# Editing an antibody Fv against an Enterobacteriaceae ATPase

Target ATPase: MHQSGSVSLCRSAISVLVATALYSPIALASTVEYGETVDGVGLEKDIQLVYGTANNTKINPGGEQHIKEFGVSSNTEINGGYQYIEMNGTAEYSVLNDGYQIVQMGGAVNQTTLNNGVLQVYGARLAP

Starting Fv, with heavy (HC) and light (LC) chains each numbered sequentially: VH: QVQLVQSGAEVKKPGASVKVSCKGSGYDYLFYDIHWVRQAPGQRLEWIGEIFLHHSVPKYNQKFKGRVTLTVDISASTAYMELSSLRSEDTAVYYCARLKPGRLSAIWGQGTLVTVSS VL: DVVMTQSPLSLPVTPGEPASISCRSSQSLLYRDGYNFLNWYLQKPGQSPQLLIYGASNRASGVPDRFSGSGSGTDFTLKISRVEAEDVGVYYCMQRLHNPPTFGQGTKVEIK

All structures and binding changes here come from computer predictions of each variant's interface, not from measurements.

## Variant 1: HC P to V at position 101, R to V at position 103

Problem: What do these valines in CDR-H3 do to binding?

Solution: Predicted binding is about the same, so the starting design remains the parent. HC P101 only grazes target M87, and its replacement merely brushes target E69, M87 and N88. HC V103 packs on target M105, where the arginine has no steady partner. However, the pose shifts and HC F31 leaves target Y84, possibly offsetting the new contact.

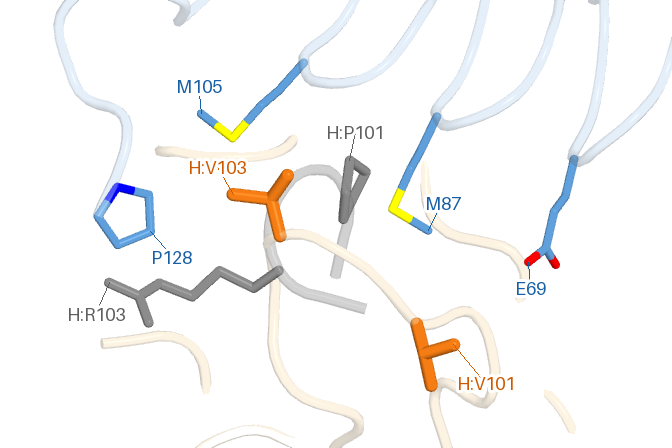
HC P to V at position 101 and R to V at position 103, with the old binder overlaid on the new pose: old side chains gray, new ones orange, and target E69, M87 and M105 blue. The close-ups each come from a single predicted structure, whose polar contacts are dashed; the text follows the consensus of the predictions, so the two can differ.

## Variant 2: LC R to I at position 32, F to L at position 37

Problem: How does CDR-L1 fare with these aliphatic replacements?

Solution: The predicted loss is large, and the parent stays. LC R32 hydrogen-bonds to target T53 and the F70 backbone and rests against V72, while LC F37 packs on target Y34 and F70. The variant cannot be placed reliably. Losing arginine's hydrogen-bond donors, the aromatic ring or both could be responsible.

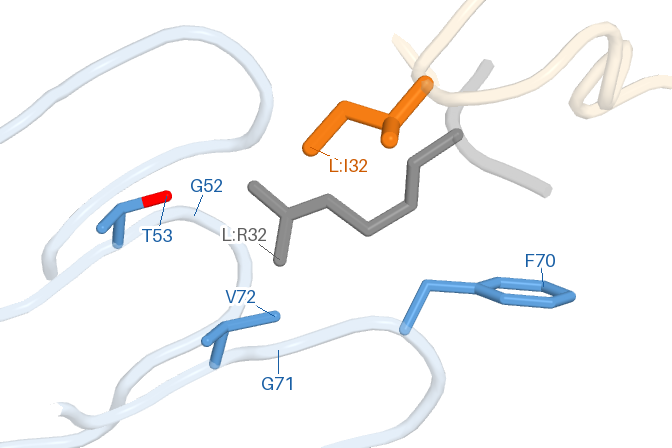
LC R to I at position 32, near target T53, F70 and V72.

## Variant 3: HC F to I at position 31

Problem: What follows when isoleucine replaces this CDR-H1 ring?

Solution: A predicted loss follows, and the edit is dropped. HC F31 lies against target Y84, whereas the isoleucine variant has no dependable pose. A flat ring may fit that tyrosine better than a branched chain does.

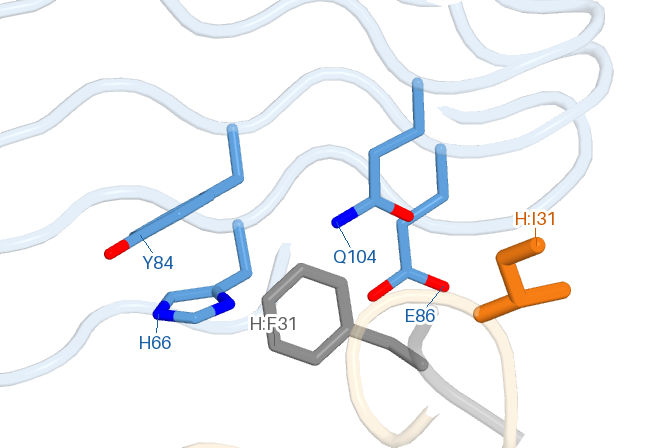
HC F to I at position 31, near target H66, Y84 and E86.

## Variant 4: LC L to I at position 97

Problem: Does moving a side-chain branch in CDR-L3 matter?

Solution: The prediction hardly moves, and the parent is kept. Both isomers pack on target Y34, suggesting that either shape serves. As the pose shifts, HC F31 trades target Y84 for Y122, and HC H54 takes up packing and hydrogen bonding with target Y84.

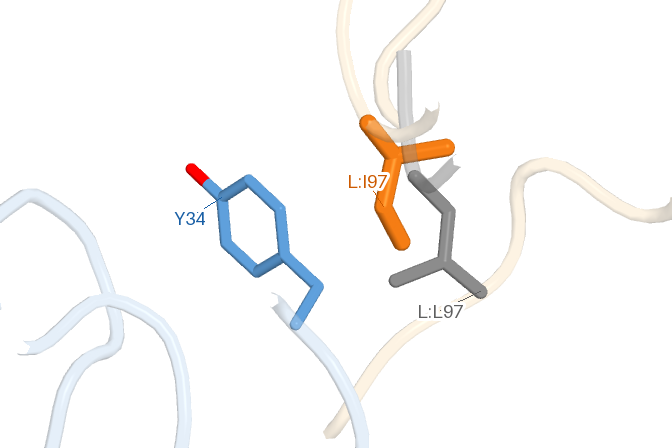
LC L to I at position 97, beside target Y34.

## Variant 5: HC V to I at position 57

Problem: What does an extra carbon do at this CDR-H2 site?

Solution: It brings a predicted gain, making this variant the parent. HC V57 packs only on target A29, while isoleucine also reaches target I47 and L49. The longer side chain probably covers this hydrophobic strand surface more fully.

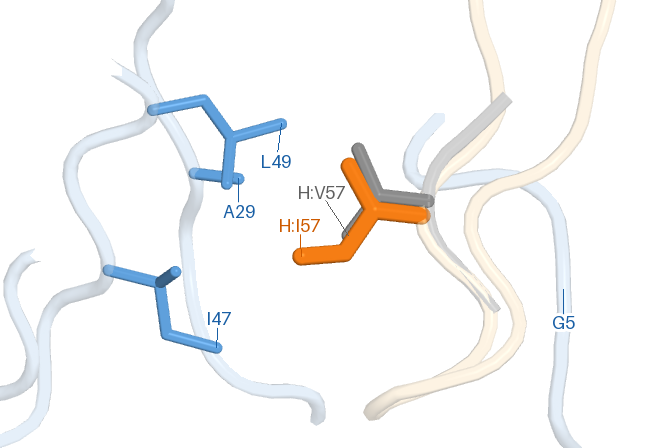
HC V to I at position 57, near target A29, I47 and L49.

## Variant 6: LC D to Y at position 33, R to K at position 96

Problem: How do tyrosine in CDR-L1 and lysine in CDR-L3 fare together?

Solution: The pair gives a predicted gain and is carried forward. LC D33 has no steady partner, but tyrosine packs on F70 in a target loop. LC K96 gives up arginine's salt bridge to target E69 and only skims target Y34. The pose shifts, adding a hydrogen bond from HC Y29 to target Q104. Aromatic packing may outweigh the lost bridge, though neither edit is tested alone.

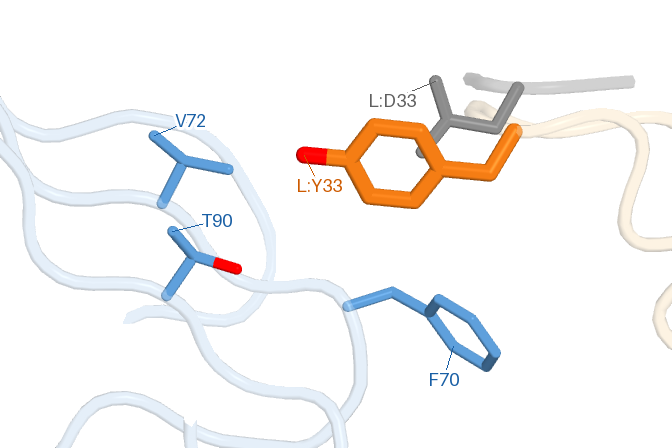
LC D to Y at position 33, near target F70, V72 and T90.

## Variant 7: HC D to E at position 33

Problem: What happens when this CDR-H1 acid grows longer?

Solution: A large predicted loss leaves the parent in place. HC D33, salt-bridged to target K68 at the start, only grazes it in this parent. The glutamate variant has no trustworthy pose. Space may be tight, but so faint a contact does not explain the size of the loss.

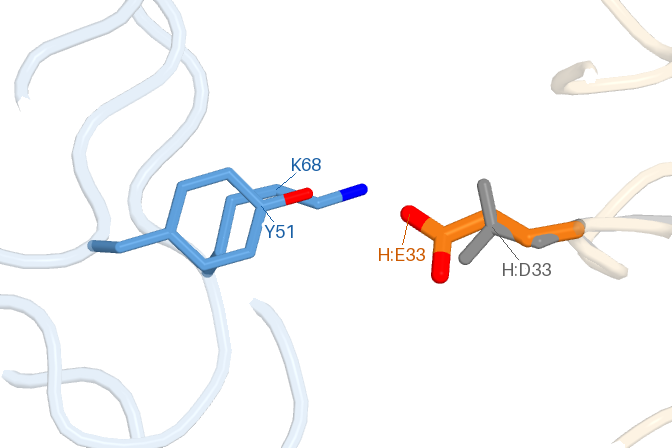
HC D to E at position 33, overlaid on the parent's pose, with target Y51 and K68.

## Variant 8: HC H to G at position 55, LC Y to N at position 33

Problem: What comes of smaller residues in CDR-H2 and CDR-L1?

Solution: Predicted binding falls sharply, and neither edit is kept. HC H55 packs on target I47 and hydrogen-bonds to target E64, whereas glycine barely reaches I47. LC N33 retains only a trace of tyrosine's contact with target F70.

In the shifted pose, HC E50 gains a hydrogen bond to target Y51, but LC Y31 loses its hold on target Y51 and F70, and HC Y29 its bond to target Q104. Removing either ring could contribute.

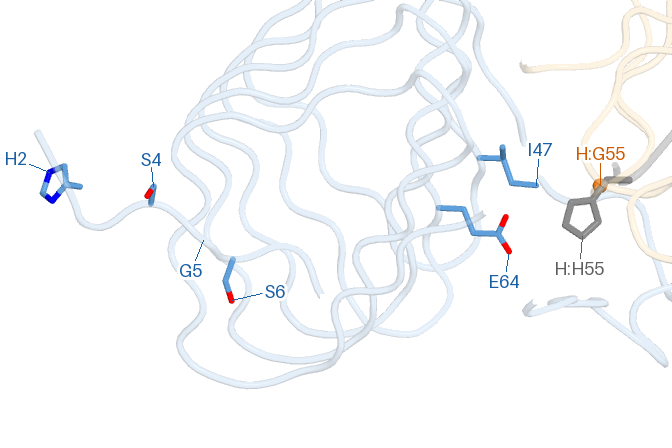
HC H to G at position 55, near target I47 and E64.

## Variant 9: HC L to I at position 30, K to P at position 100, LC Y to N at position 33

Problem: How does the same CDR-L1 asparagine fare alongside CDR-H1 and CDR-H3 edits?

Solution: The result is a predicted loss, so the parent stands. Neither residue at HC position 30 contacts the target steadily, and proline loses HC K100's light touch on target M87. LC N33 again only brushes target F70.

The pose moves, bringing HC L104 onto target M87 but breaking hydrogen bonds to target Y51, E64 and Q104. Removal of LC Y33, shared with variant 8, is a plausible but unproven cause.

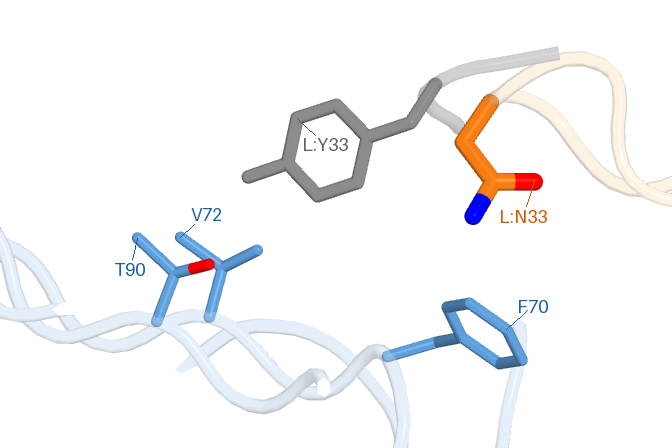
LC Y to N at position 33, near target F70, V72 and T90.

## Variant 10: HC K to P at position 100, P to V at position 101

Problem: What if the CDR-H3 proline moves back one place, followed by valine?

Solution: This yields a predicted gain and a new parent. HC P101 only grazes target E69, but HC V101 makes a backbone hydrogen bond to it and packs on target F70. HC position 100 swaps a faint contact with target M87 for one with E69.

The pose shifts: HC L104 meets target M87, LC Y31 packs on target G35, and HC D33 nears the like-charged target E86. Hydrogen bonds to target Y51, E64 and Q104 disappear. Valine has the backbone NH that proline lacks, which may help. Since HC V101 brings no predicted gain in variant 1, its value probably depends on its surroundings.

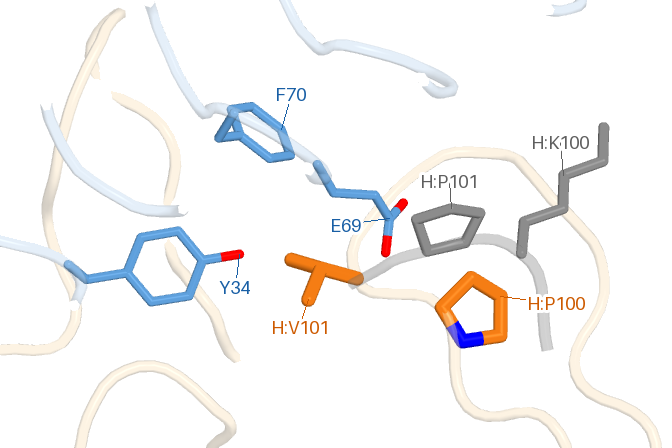
HC K to P at position 100 and P to V at position 101, with the old binder overlaid on the new pose beside target Y34, E69 and F70.

## Variant 11: HC L to I at position 99

Problem: Does swapping isomers at the base of CDR-H3 change anything?

Solution: It produces a predicted loss and is discarded. Neither side chain has a steady target contact, so contacts offer no explanation. Branching nearer the backbone might alter the loop's shape.

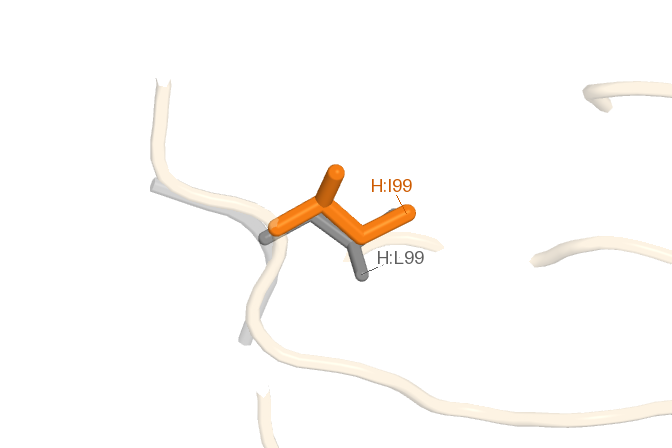
HC L to I at position 99, with no target residue close enough to draw.

## Variant 12: HC Y to F at position 29, F to Y at position 31

Problem: What results from moving a hydroxyl between these CDR-H1 rings?

Solution: A loss is predicted, and the parent is retained. HC position 29 has no steady contact before or after. HC F31 packs on target Y84, but tyrosine only skims target E86 in a shifted pose. The lost packing may matter more than the accompanying separation of HC D33 from target E86.

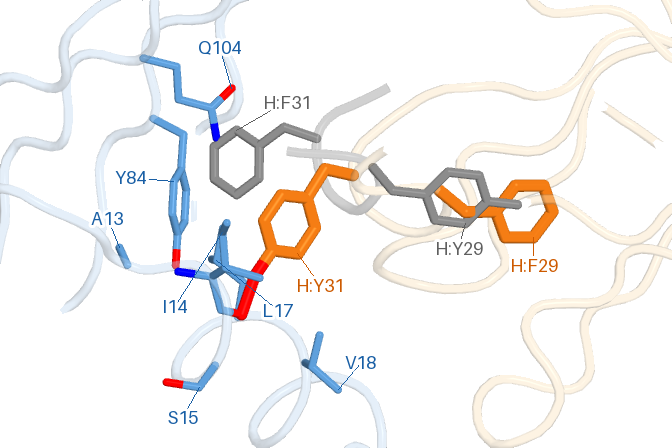
HC Y to F at position 29 and F to Y at position 31, with target residues including Y84 and Q104.

## Variant 13: HC L to I at position 30, D to V at position 33, L to Y at position 104

Problem: How do branched residues in CDR-H1 combine with tyrosine in CDR-H3?

Solution: Together they cause a large predicted loss, and all are dropped. HC position 30 still lacks a partner, and HC Y104 packs on target M87 as leucine does. HC V33 removes the like-charge pairing with target E86, but also the salt bridge to target K68.

HC V101 loses its backbone bond to target E69 and its packing on F70, and HC H54 leaves target Y84. New contacts, from HC V101 to target E69 and LC Y31 to target Y51 and F70, apparently cannot compensate. Given variant 7, replacing HC D33 is the leading suspect.

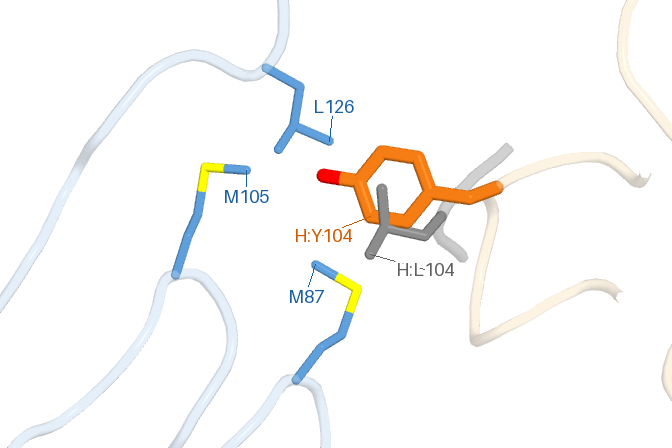
HC L to Y at position 104, near target M87, M105 and L126.

## Variant 14: HC P to T at position 58, R to S at position 103, L to E at position 104

Problem: What do these polar replacements in CDR-H2 and CDR-H3 do?

Solution: With a predicted gain, this variant becomes the parent. HC position 58 has no steady contact either way. HC S103 brushes target E69, M87 and N88, where arginine grazes only N88, and HC E104 gives up leucine's packing on target M87.

Elsewhere, HC G102 gains a backbone hydrogen bond to target N88, and HC H54 trades packing on target Y84 for a hydrogen bond to target E64. The benefit may be indirect, and no single edit can be credited.

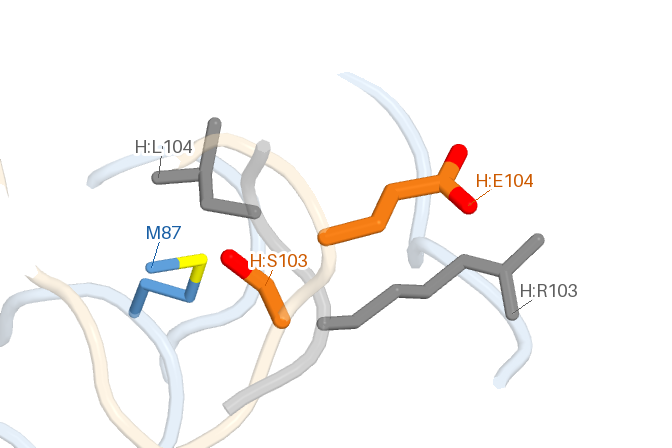
HC R to S at position 103 and L to E at position 104, near target M87.

## Variant 15: HC S to N at position 105, LC Y to F at position 54

Problem: How does a CDR-H3 asparagine fare with a framework phenylalanine?

Solution: Predicted binding holds level, and the parent stays. Both residues at HC position 105 barely reach target M87, and neither ring at LC position 54 engages the target steadily. These sites appear peripheral.

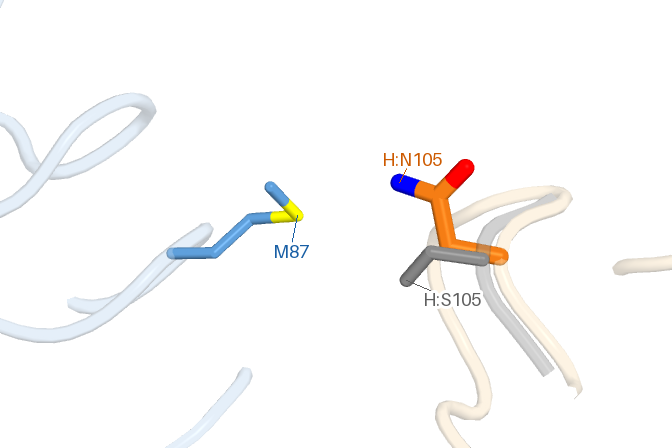
HC S to N at position 105, beside target M87.

## Variant 16: HC E to K at position 50, V to I at position 101

Problem: What comes of reversing a CDR-H2 charge while enlarging the CDR-H3 valine?

Solution: The prediction is essentially unchanged, so neither edit is adopted. HC K50 hydrogen-bonds to target Y51, which glutamate only grazes. HC I101 keeps valine's backbone bond to target E69 and packing on F70, and HC D33 is no longer close to target E86. Contacts that look favorable need not add up to a predicted gain.

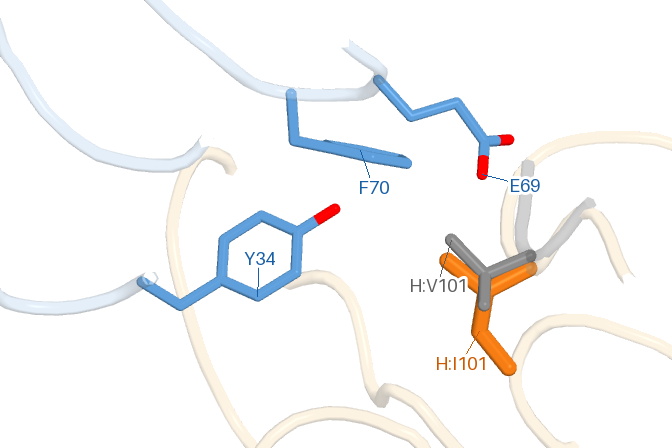
HC V to I at position 101, near target Y34, E69 and F70.

## What the predictions favor

Variant 14 is the best design overall, with a confidently modelled interface and a large predicted gain over the start. It also carries the edits of variants 5, 6 and 10.

Its sequence: VH: QVQLVQSGAEVKKPGASVKVSCKGSGYDYLFYDIHWVRQAPGQRLEWIGEIFLHHSITKYNQKFKGRVTLTVDISASTAYMELSSLRSEDTAVYYCARLPVGSESAIWGQGTLVTVSS VL: DVVMTQSPLSLPVTPGEPASISCRSSQSLLYRYGYNFLNWYLQKPGQSPQLLIYGASNRASGVPDRFSGSGSGTDFTLKISRVEAEDVGVYYCMQKLHNPPTFGQGTKVEIK

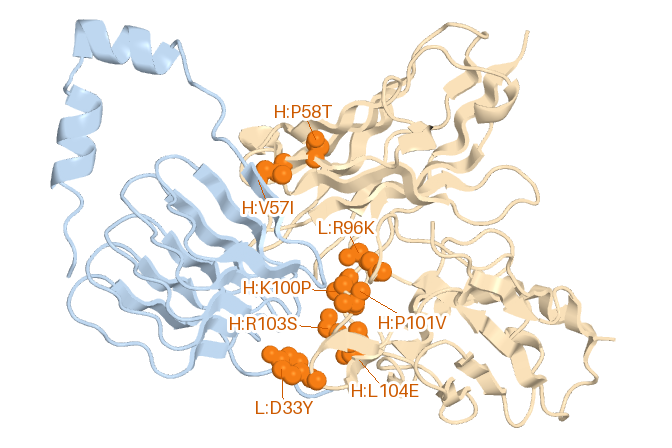
The final complex, with the target pale blue, the binder pale orange and side chains that differ from the start as orange spheres.

Around target loop residues Y34 and F70, the predictions favor aromatic side chains at LC positions 31, 33, 35 and 37, with leucine or isoleucine at LC position 97. Polar contacts flank this cluster: LC R32 bonds to target T53 and nearby backbone, while HC K59 and LC N99 meet target E33.

On the strands, they favor HC I57 against target A29, I47 and L49. The modelled interface also keeps HC F52 on target L49 and H66, HC H54 and H55 bonded to target E64, and HC F31 on target Y84. Beside target K68, the short acid HC D33 is preferred. In CDR-H3, the favored arrangement is HC P100 followed by valine or isoleucine on target F70, with the loop's backbone bonding to target E69 and N88.

The predictions argue against replacing HC F31, D33 or L99, even conservatively. On evidence from combined edits only, they also discourage small residues at HC position 55 and LC position 33, and aliphatic ones at LC positions 32 and 37.